The target is a viral protein annotated as a bacterial Ig-like domain-containing protein.

Target sequence: MSAIINHAVASGKVGRGQAIQVNGKFDGLAQPHLVTLSLDGKVVEQIYTDQQGYFKAELDSKGLSVGAHTVSYFLEENTEAGQEHTGDIKVRVTK

Starting nanobody, numbered sequentially along the chain: DVQLQASGGGSVQAGGSLRLSCVASQNILSKYLLGWYRQVPGSQRERVALISNLGIDYAGSVEGRFTISRDNAKNSIYLQMNNLKPEDSAVYYCRAINSRSYWGQGTQVTVSS

Modelled complex:
């Protein structure tokens, strides 16, 4: 069965220059997988989950405008099915 | 809205080389994760190589033999395939990834023993 990210959270609001905290878990994964994180469509981080499917990242908010932004994640399973898992998390940058 | 066109496939004897090219319709190389995948009939597509501003990753079966590269001025990525083996025969696809995934048309690679 496909893995599902059930516990992803990101900072809801951050001041410019503060890190956007991203935490998540892909249930059903029994080994590390590569997670690609994007801000507003630009890839900014690639990290592996741990053995239990958890991942954690801090994304730089410097250079982001005040207002709404989108953190996206992408993971492809290392199985023969090769299923993709994606999602978007809204973040707001304040002055 | 991203379009990708792959080319450079063909037939070659085992031990030979081929170079695949993929041209994107937009200037996306600085923003996207890009890569090459391959598929043998009856199987799922498998990852061959990935490239982004953050680095390069290869499947173990091709490491040391294949090289992914990019040319931002030509909005293109390449796959240099050396020391080709019959098991490398497949349809090769290029792909661009951000929050969504975009696929190019396939190009056939056939390696004769």

All structures and binding effects here are computed rather than measured, and they may be mistaken.

## Mutant 1: Y32M

What does Y32M, in the binder's CDR1, do?

Prediction: Binding is about the same. Tyrosine only grazes target V43, and methionine is similarly peripheral beside G41 and V43. The starting design remains the reference, the best so far, on which each mutant is built.

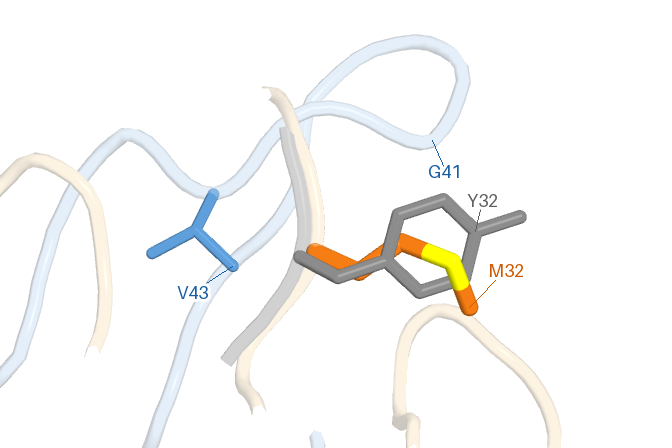
Y32M near target G41 and V43, with the old side chain gray, the new one orange and target residues blue. In every panel, a dashed line is a polar contact in that particular model; only those that persist from model to model count as bonds in the text.

## Mutant 2: S101T

How does S101T, in CDR3, affect binding?

Prediction: The modelled interaction is essentially unchanged. Serine brushes target E84, while threonine makes no lasting contact, so little seems at stake. The reference keeps S101.

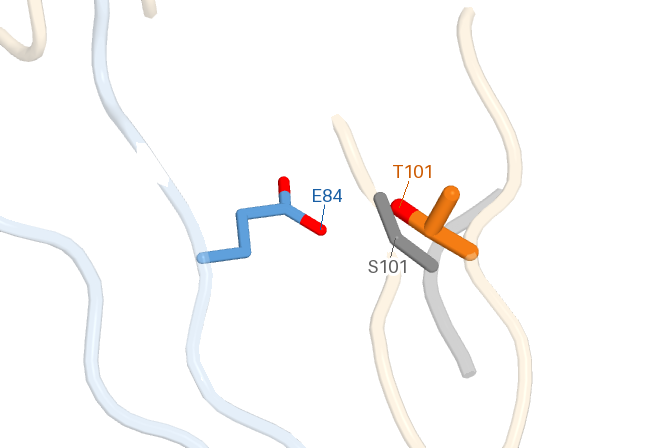
S101T near target E84.

## Mutant 3: K31L

What happens with K31L in CDR1?

Prediction: Binding is stronger, and this becomes the reference. Both residues lie against target K42 and form a backbone-to-backbone hydrogen bond with V43. With those contacts unchanged, the gain may come from removing a positive charge beside the target's lysine.

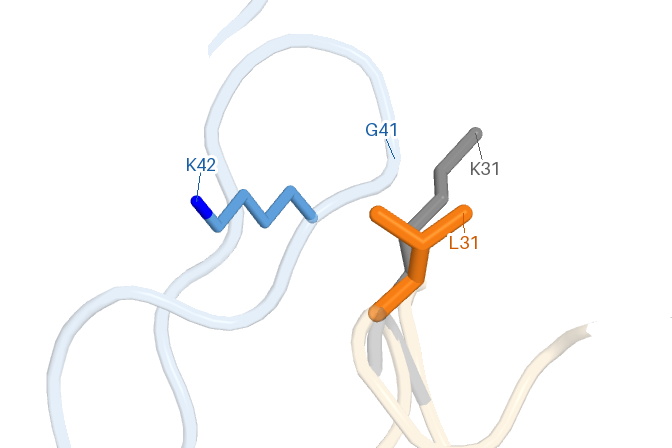
K31L beside target G41 and K42.

## Mutant 4: L31N

What does L31N do at the same position?

Prediction: The modelled interaction gets stronger, and N31 is carried forward. The contact with target K42 and the backbone bond to V43 persist. Asparagine is also uncharged, but the contacts do not explain its advantage over leucine.

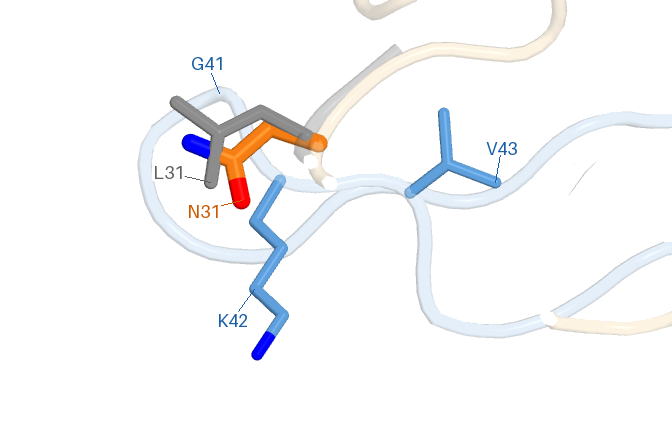
L31N beside target G41, K42 and V43.

## Mutant 5: R95L

How does the binder respond to R95L in CDR3?

Prediction: Binding is much weaker, and the reference stands. Arginine forms salt bridges with target E76 and E84, which leucine cannot make, and the mutant has no reliable placement on the target. This version of the binder probably depends on those bridges.

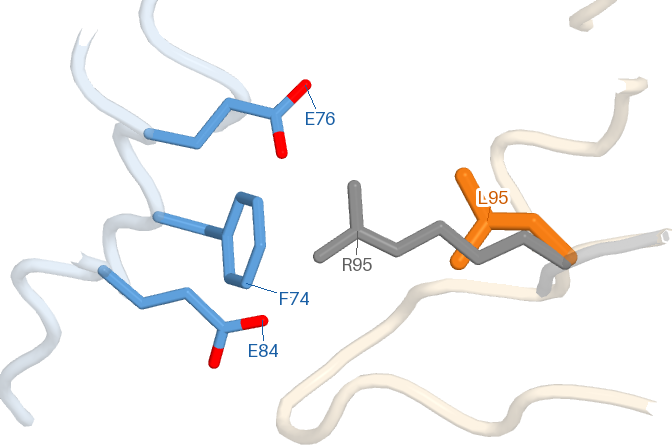
R95L laid onto the earlier pose, with target F74, E76 and E84.

## Mutant 6: I97W

What is the effect of I97W in CDR3?

Prediction: Binding is stronger, giving a new reference. Isoleucine rests on target F74, whereas tryptophan spreads across T36, S38, V43, S72, Y73 and F74. Its broad ring probably covers this strand surface better, although binder S52 loses its hydrogen bond to target Q46.

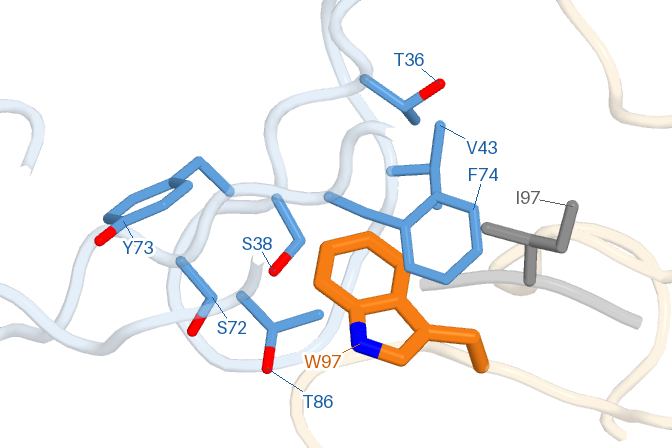
I97W against target T36, S38, V43, S72, Y73, F74 and T86.

## Mutant 7: N98R

What follows from N98R, next along CDR3?

Prediction: This change is expected to weaken binding and is dropped. Arginine keeps the backbone hydrogen bond to target S38 and still touches G41. However, it loses asparagine's hydrogen bond to the G41 backbone, a plausible cause of the decline.

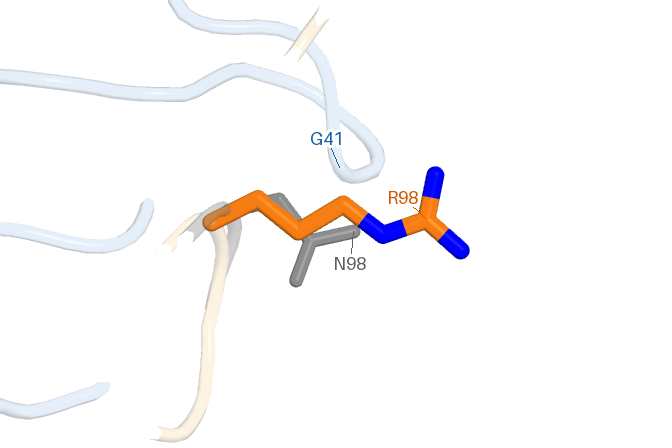
N98R beside target G41.

## Mutant 8: W97V

How does W97V fare?

Prediction: The modelled interaction gets much weaker, so W97 stays. No dependable binding position emerges. Valine, smaller even than the original isoleucine, presumably leaves much of the target patch around V43, Y73 and F74 uncovered.

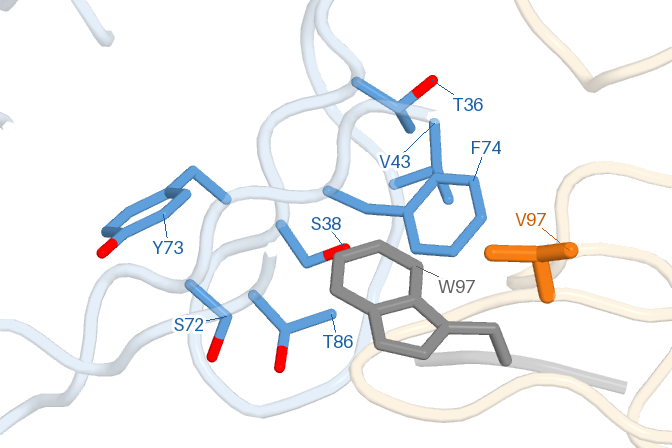
W97V with target T36, S38, V43, S72, Y73, F74 and T86.

## Mutant 9: L50M, L54F, R95L

What do L50M and L54F in CDR2 do together with R95L?

Prediction: Binding is stronger, and all three enter the reference. M50 settles against target E76, which leucine only skimmed. F54 adds V43 to the contacts with target V44, E45 and Q46. L95 keeps touching target F74 but gives up the salt bridges.

In the framework, binder Y37 loses its hydrogen bond to target E76, while binder R45 gains a backbone-to-backbone bond with target T79. Added packing, including the W97 acquired since mutant 5, may make R95 dispensable, but no single change can be credited.

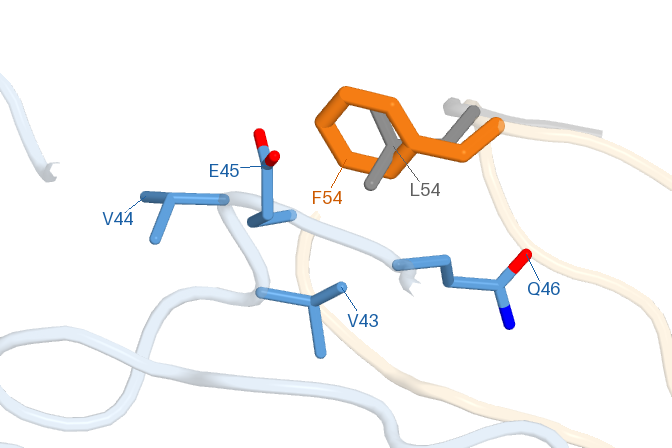
L54F along target V43, V44, E45 and Q46.

## Mutant 10: W97E

What does W97E do to the new reference?

Prediction: Binding is far weaker, and the change is rejected. The model cannot place the binder with confidence. Tryptophan covers the target's F74 patch and hydrogen-bonds to T86, whereas glutamate would bring less surface and a charge that is costly to bury.

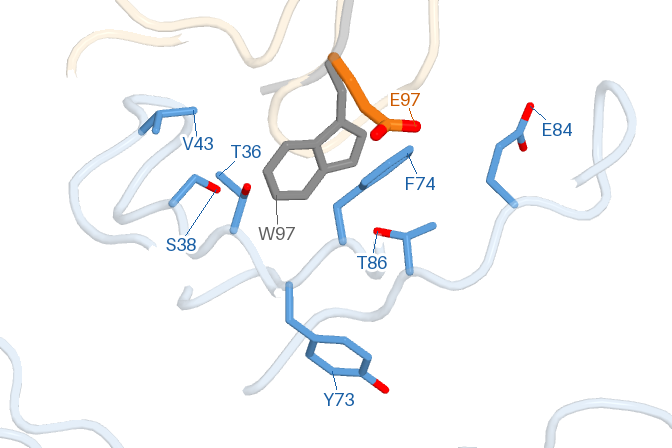
W97E laid onto the earlier pose, with target T36, S38, V43, Y73, F74, E84 and T86.

## Mutant 11: S99E

What is the result of S99E in CDR3?

Prediction: The modelled interaction gets much weaker, so S99 remains. Serine sits lightly against target S38, S72, T86 and D88, while the mutant finds no convincing fit. A longer, negative side chain could crowd this spot or repel D88.

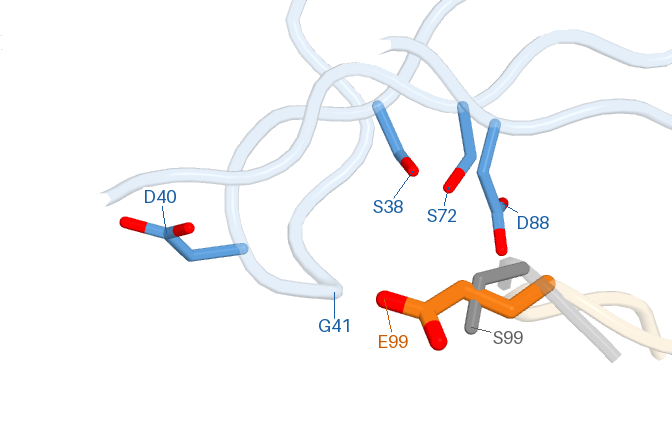
S99E near target S38, D40, G41, S72 and D88.

## Mutant 12: L33G, F54L, N98D

How do L33G, F54L and N98D act across the three CDRs?

Prediction: Together they are expected to weaken binding greatly, and none is kept. The binder shifts to a different pose, with L54 against target V9, A10 and Q21. It gives up L33's contacts with target T36 and F74, F54's with V43 to Q46, and N98's with S38 and G41. The changes cannot be judged separately.

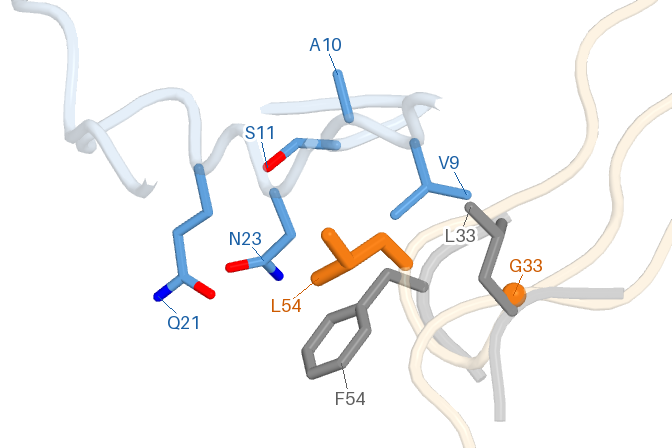
F54L and L33G, with the old binder laid onto the new pose, near target V9, A10, S11, Q21 and N23.

## Mutant 13: Y32F, W97I, S99F

What comes of combining Y32F, W97I and S99F?

Prediction: Binding is much weaker, and the reference holds. No trustworthy complex is modelled. Y32 has only marginal contact with target V43, so losing the tryptophan's coverage or crowding position 99 with a ring seems the likelier cause.

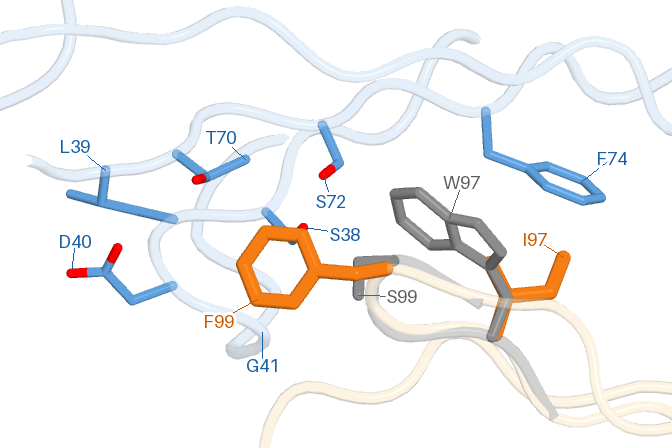
W97I and S99F laid onto the earlier pose, with target S38, L39, D40, G41, T70, S72 and F74.

## Mutant 14: N31Q, F54D, D57F

How does the binder fare with N31Q, F54D and D57F?

Prediction: The modelled interaction gets far weaker, and all are discarded. The binder's placement becomes uncertain. Aspartate at 54 would replace a ring with a negative charge near target E45, which may be harmful. Lengthening N31 beside target K42 or enlarging D57 beside target L34 could also contribute.

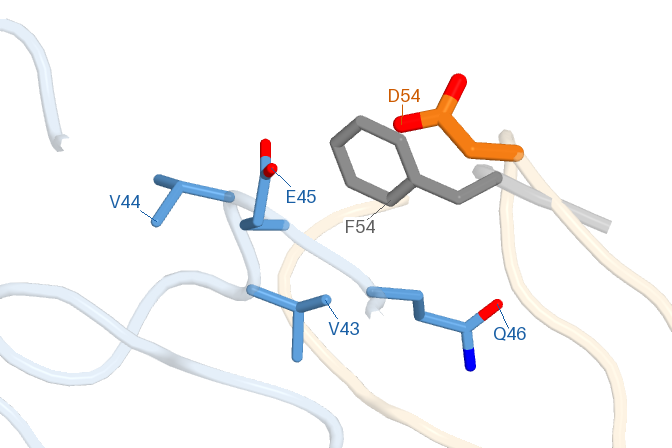
F54D laid onto the earlier pose, with target V43, V44, E45 and Q46.

## Mutant 15: W97N

What happens with W97N?

Prediction: Binding is much weaker, and tryptophan is retained. The mutant has no well-defined position on the target. Asparagine is neutral and can form hydrogen bonds, which suggests that these properties cannot replace a broad ring over target F74 and its neighbours.

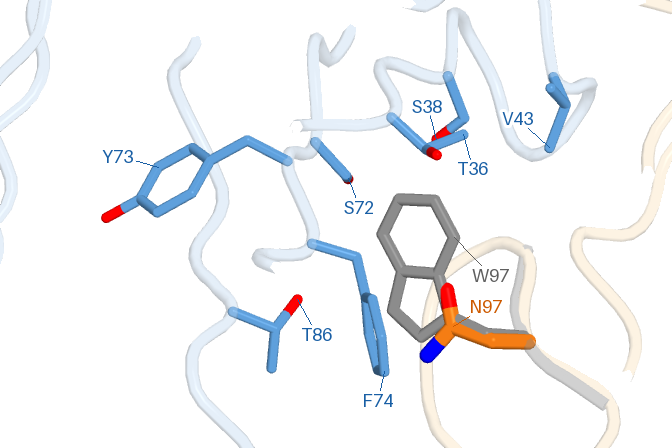
W97N laid onto the earlier pose, with target T36, S38, V43, S72, Y73, F74 and T86.

## Mutant 16: D57N, N98D, S101M

What do D57N, N98D and S101M do together?

Prediction: They are expected to weaken binding and are left out. N57 removes a negative charge near target E76 but loosens contact with L34. D98, like R98 earlier, loses the hydrogen bond to the target's G41 backbone. M101 touches target F74 instead of E84, and binder W103 stops packing against target A81 and E84. Any of these losses could matter.

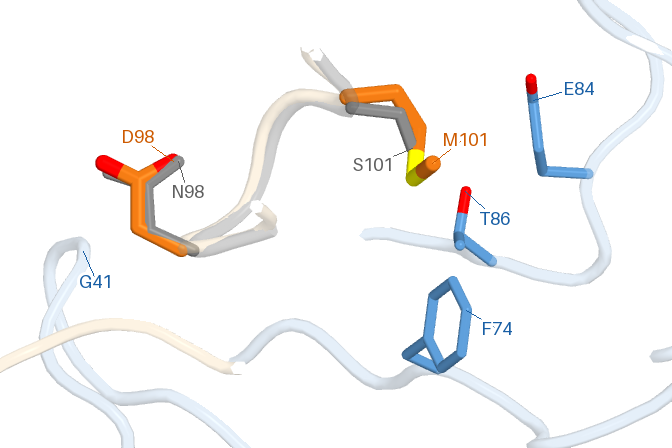
N98D and S101M with target G41, F74, E84 and T86.

## Mutant 17: L95N

How does L95N affect the interaction?

Prediction: It gets much weaker in the model, so L95 stays. The binder no longer docks convincingly. Leucine lies against target F74, as arginine did, and short, polar asparagine probably offers neither that greasy contact nor arginine's salt bridges.

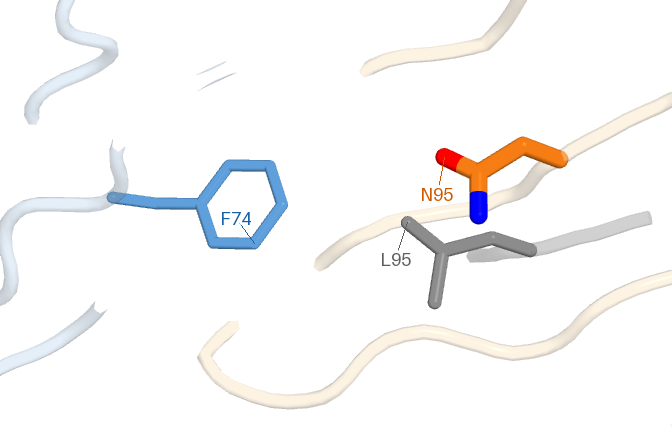
L95N beside target F74.

## Mutant 18: W97I

What does W97I do on its own?

Prediction: Binding is far weaker, and the reference is unchanged. The binder adopts another pose, with I97 against target H7 and K25 instead of the F74 patch. The starting design accommodated isoleucine but also had R95's salt bridges, so the tryptophan may matter more without them.

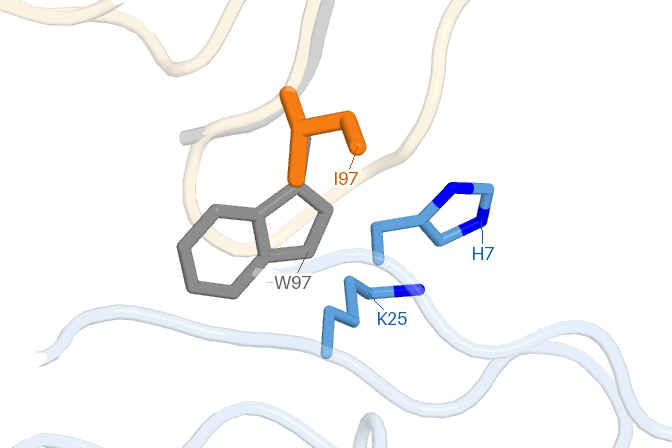
W97I, with the old binder laid onto the new pose, near target H7 and K25.

## Mutant 19: L33R

What is the effect of L33R in CDR1?

Prediction: Binding is weaker, and L33 is kept. Arginine still touches target T36, reaches Q46 and forms a salt bridge with E76, but loses leucine's contact with F74. Binder R47 and M50 also stop packing against target E76, and binder D57 against target L34. The new bridge apparently does not repay these losses.

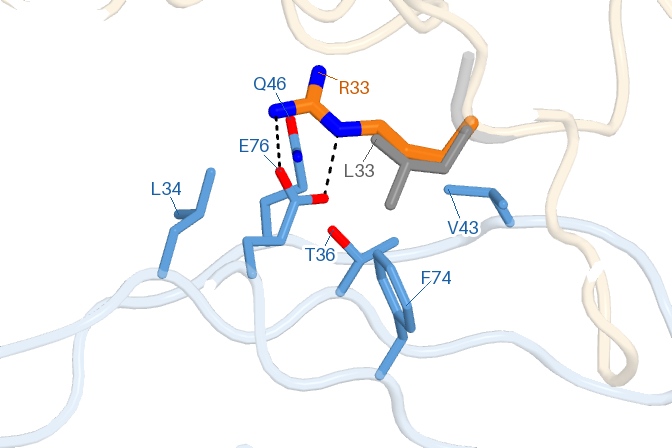
L33R among target L34, T36, V43, Q46, F74 and E76.

## What the predictions favor

Mutant 9 is the best design overall. It carries K31N, L50M, L54F, R95L and I97W, and its predicted binding is much stronger than the starting design's.

Its sequence: DVQLQASGGGSVQAGGSLRLSCVASQNILSNYLLGWYRQVPGSQRERVAMISNFGIDYAGSVEGRFTISRDNAKNSIYLQMNNLKPEDSAVYYCLAWNSRSYWGQGTQVTVSS

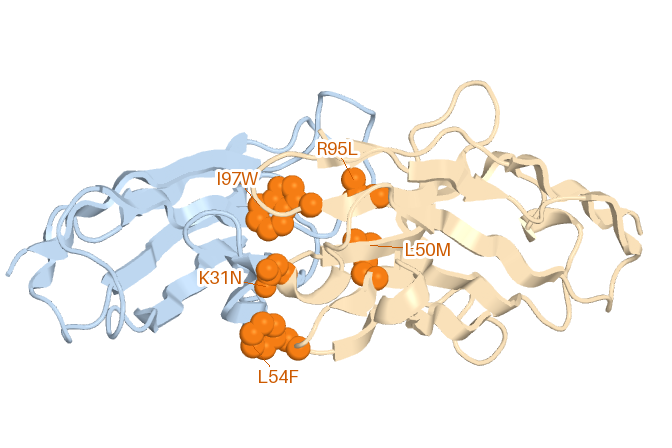
The whole final complex, with the target pale blue, the binder pale orange and side chains that differ from the start as orange spheres.

The predictions favor covering the target's strand surface around F74 with hydrophobic side chains. Binder position 97 wants tryptophan's broad ring, supported by leucines at 33 and 95. Leucine at 95 is favored only in the company of W97, M50 and F54, the last lying along target V43 to Q46.

At the edges, the models prefer asparagine at binder 31, beside target K42, and at 98, where it hydrogen-bonds to the target's G41 backbone. Small serine suits binder 99. Framework residues, including R45, R47 and W103, hold the target loop spanning E76 to E84, while binder 32 and 101 each tolerate the modest change tried alone.

The predictions argue against smaller or charged residues at binder 97, asparagine at 95, glutamate at 99 and arginine at 98, and against trading L33's packing for a salt bridge.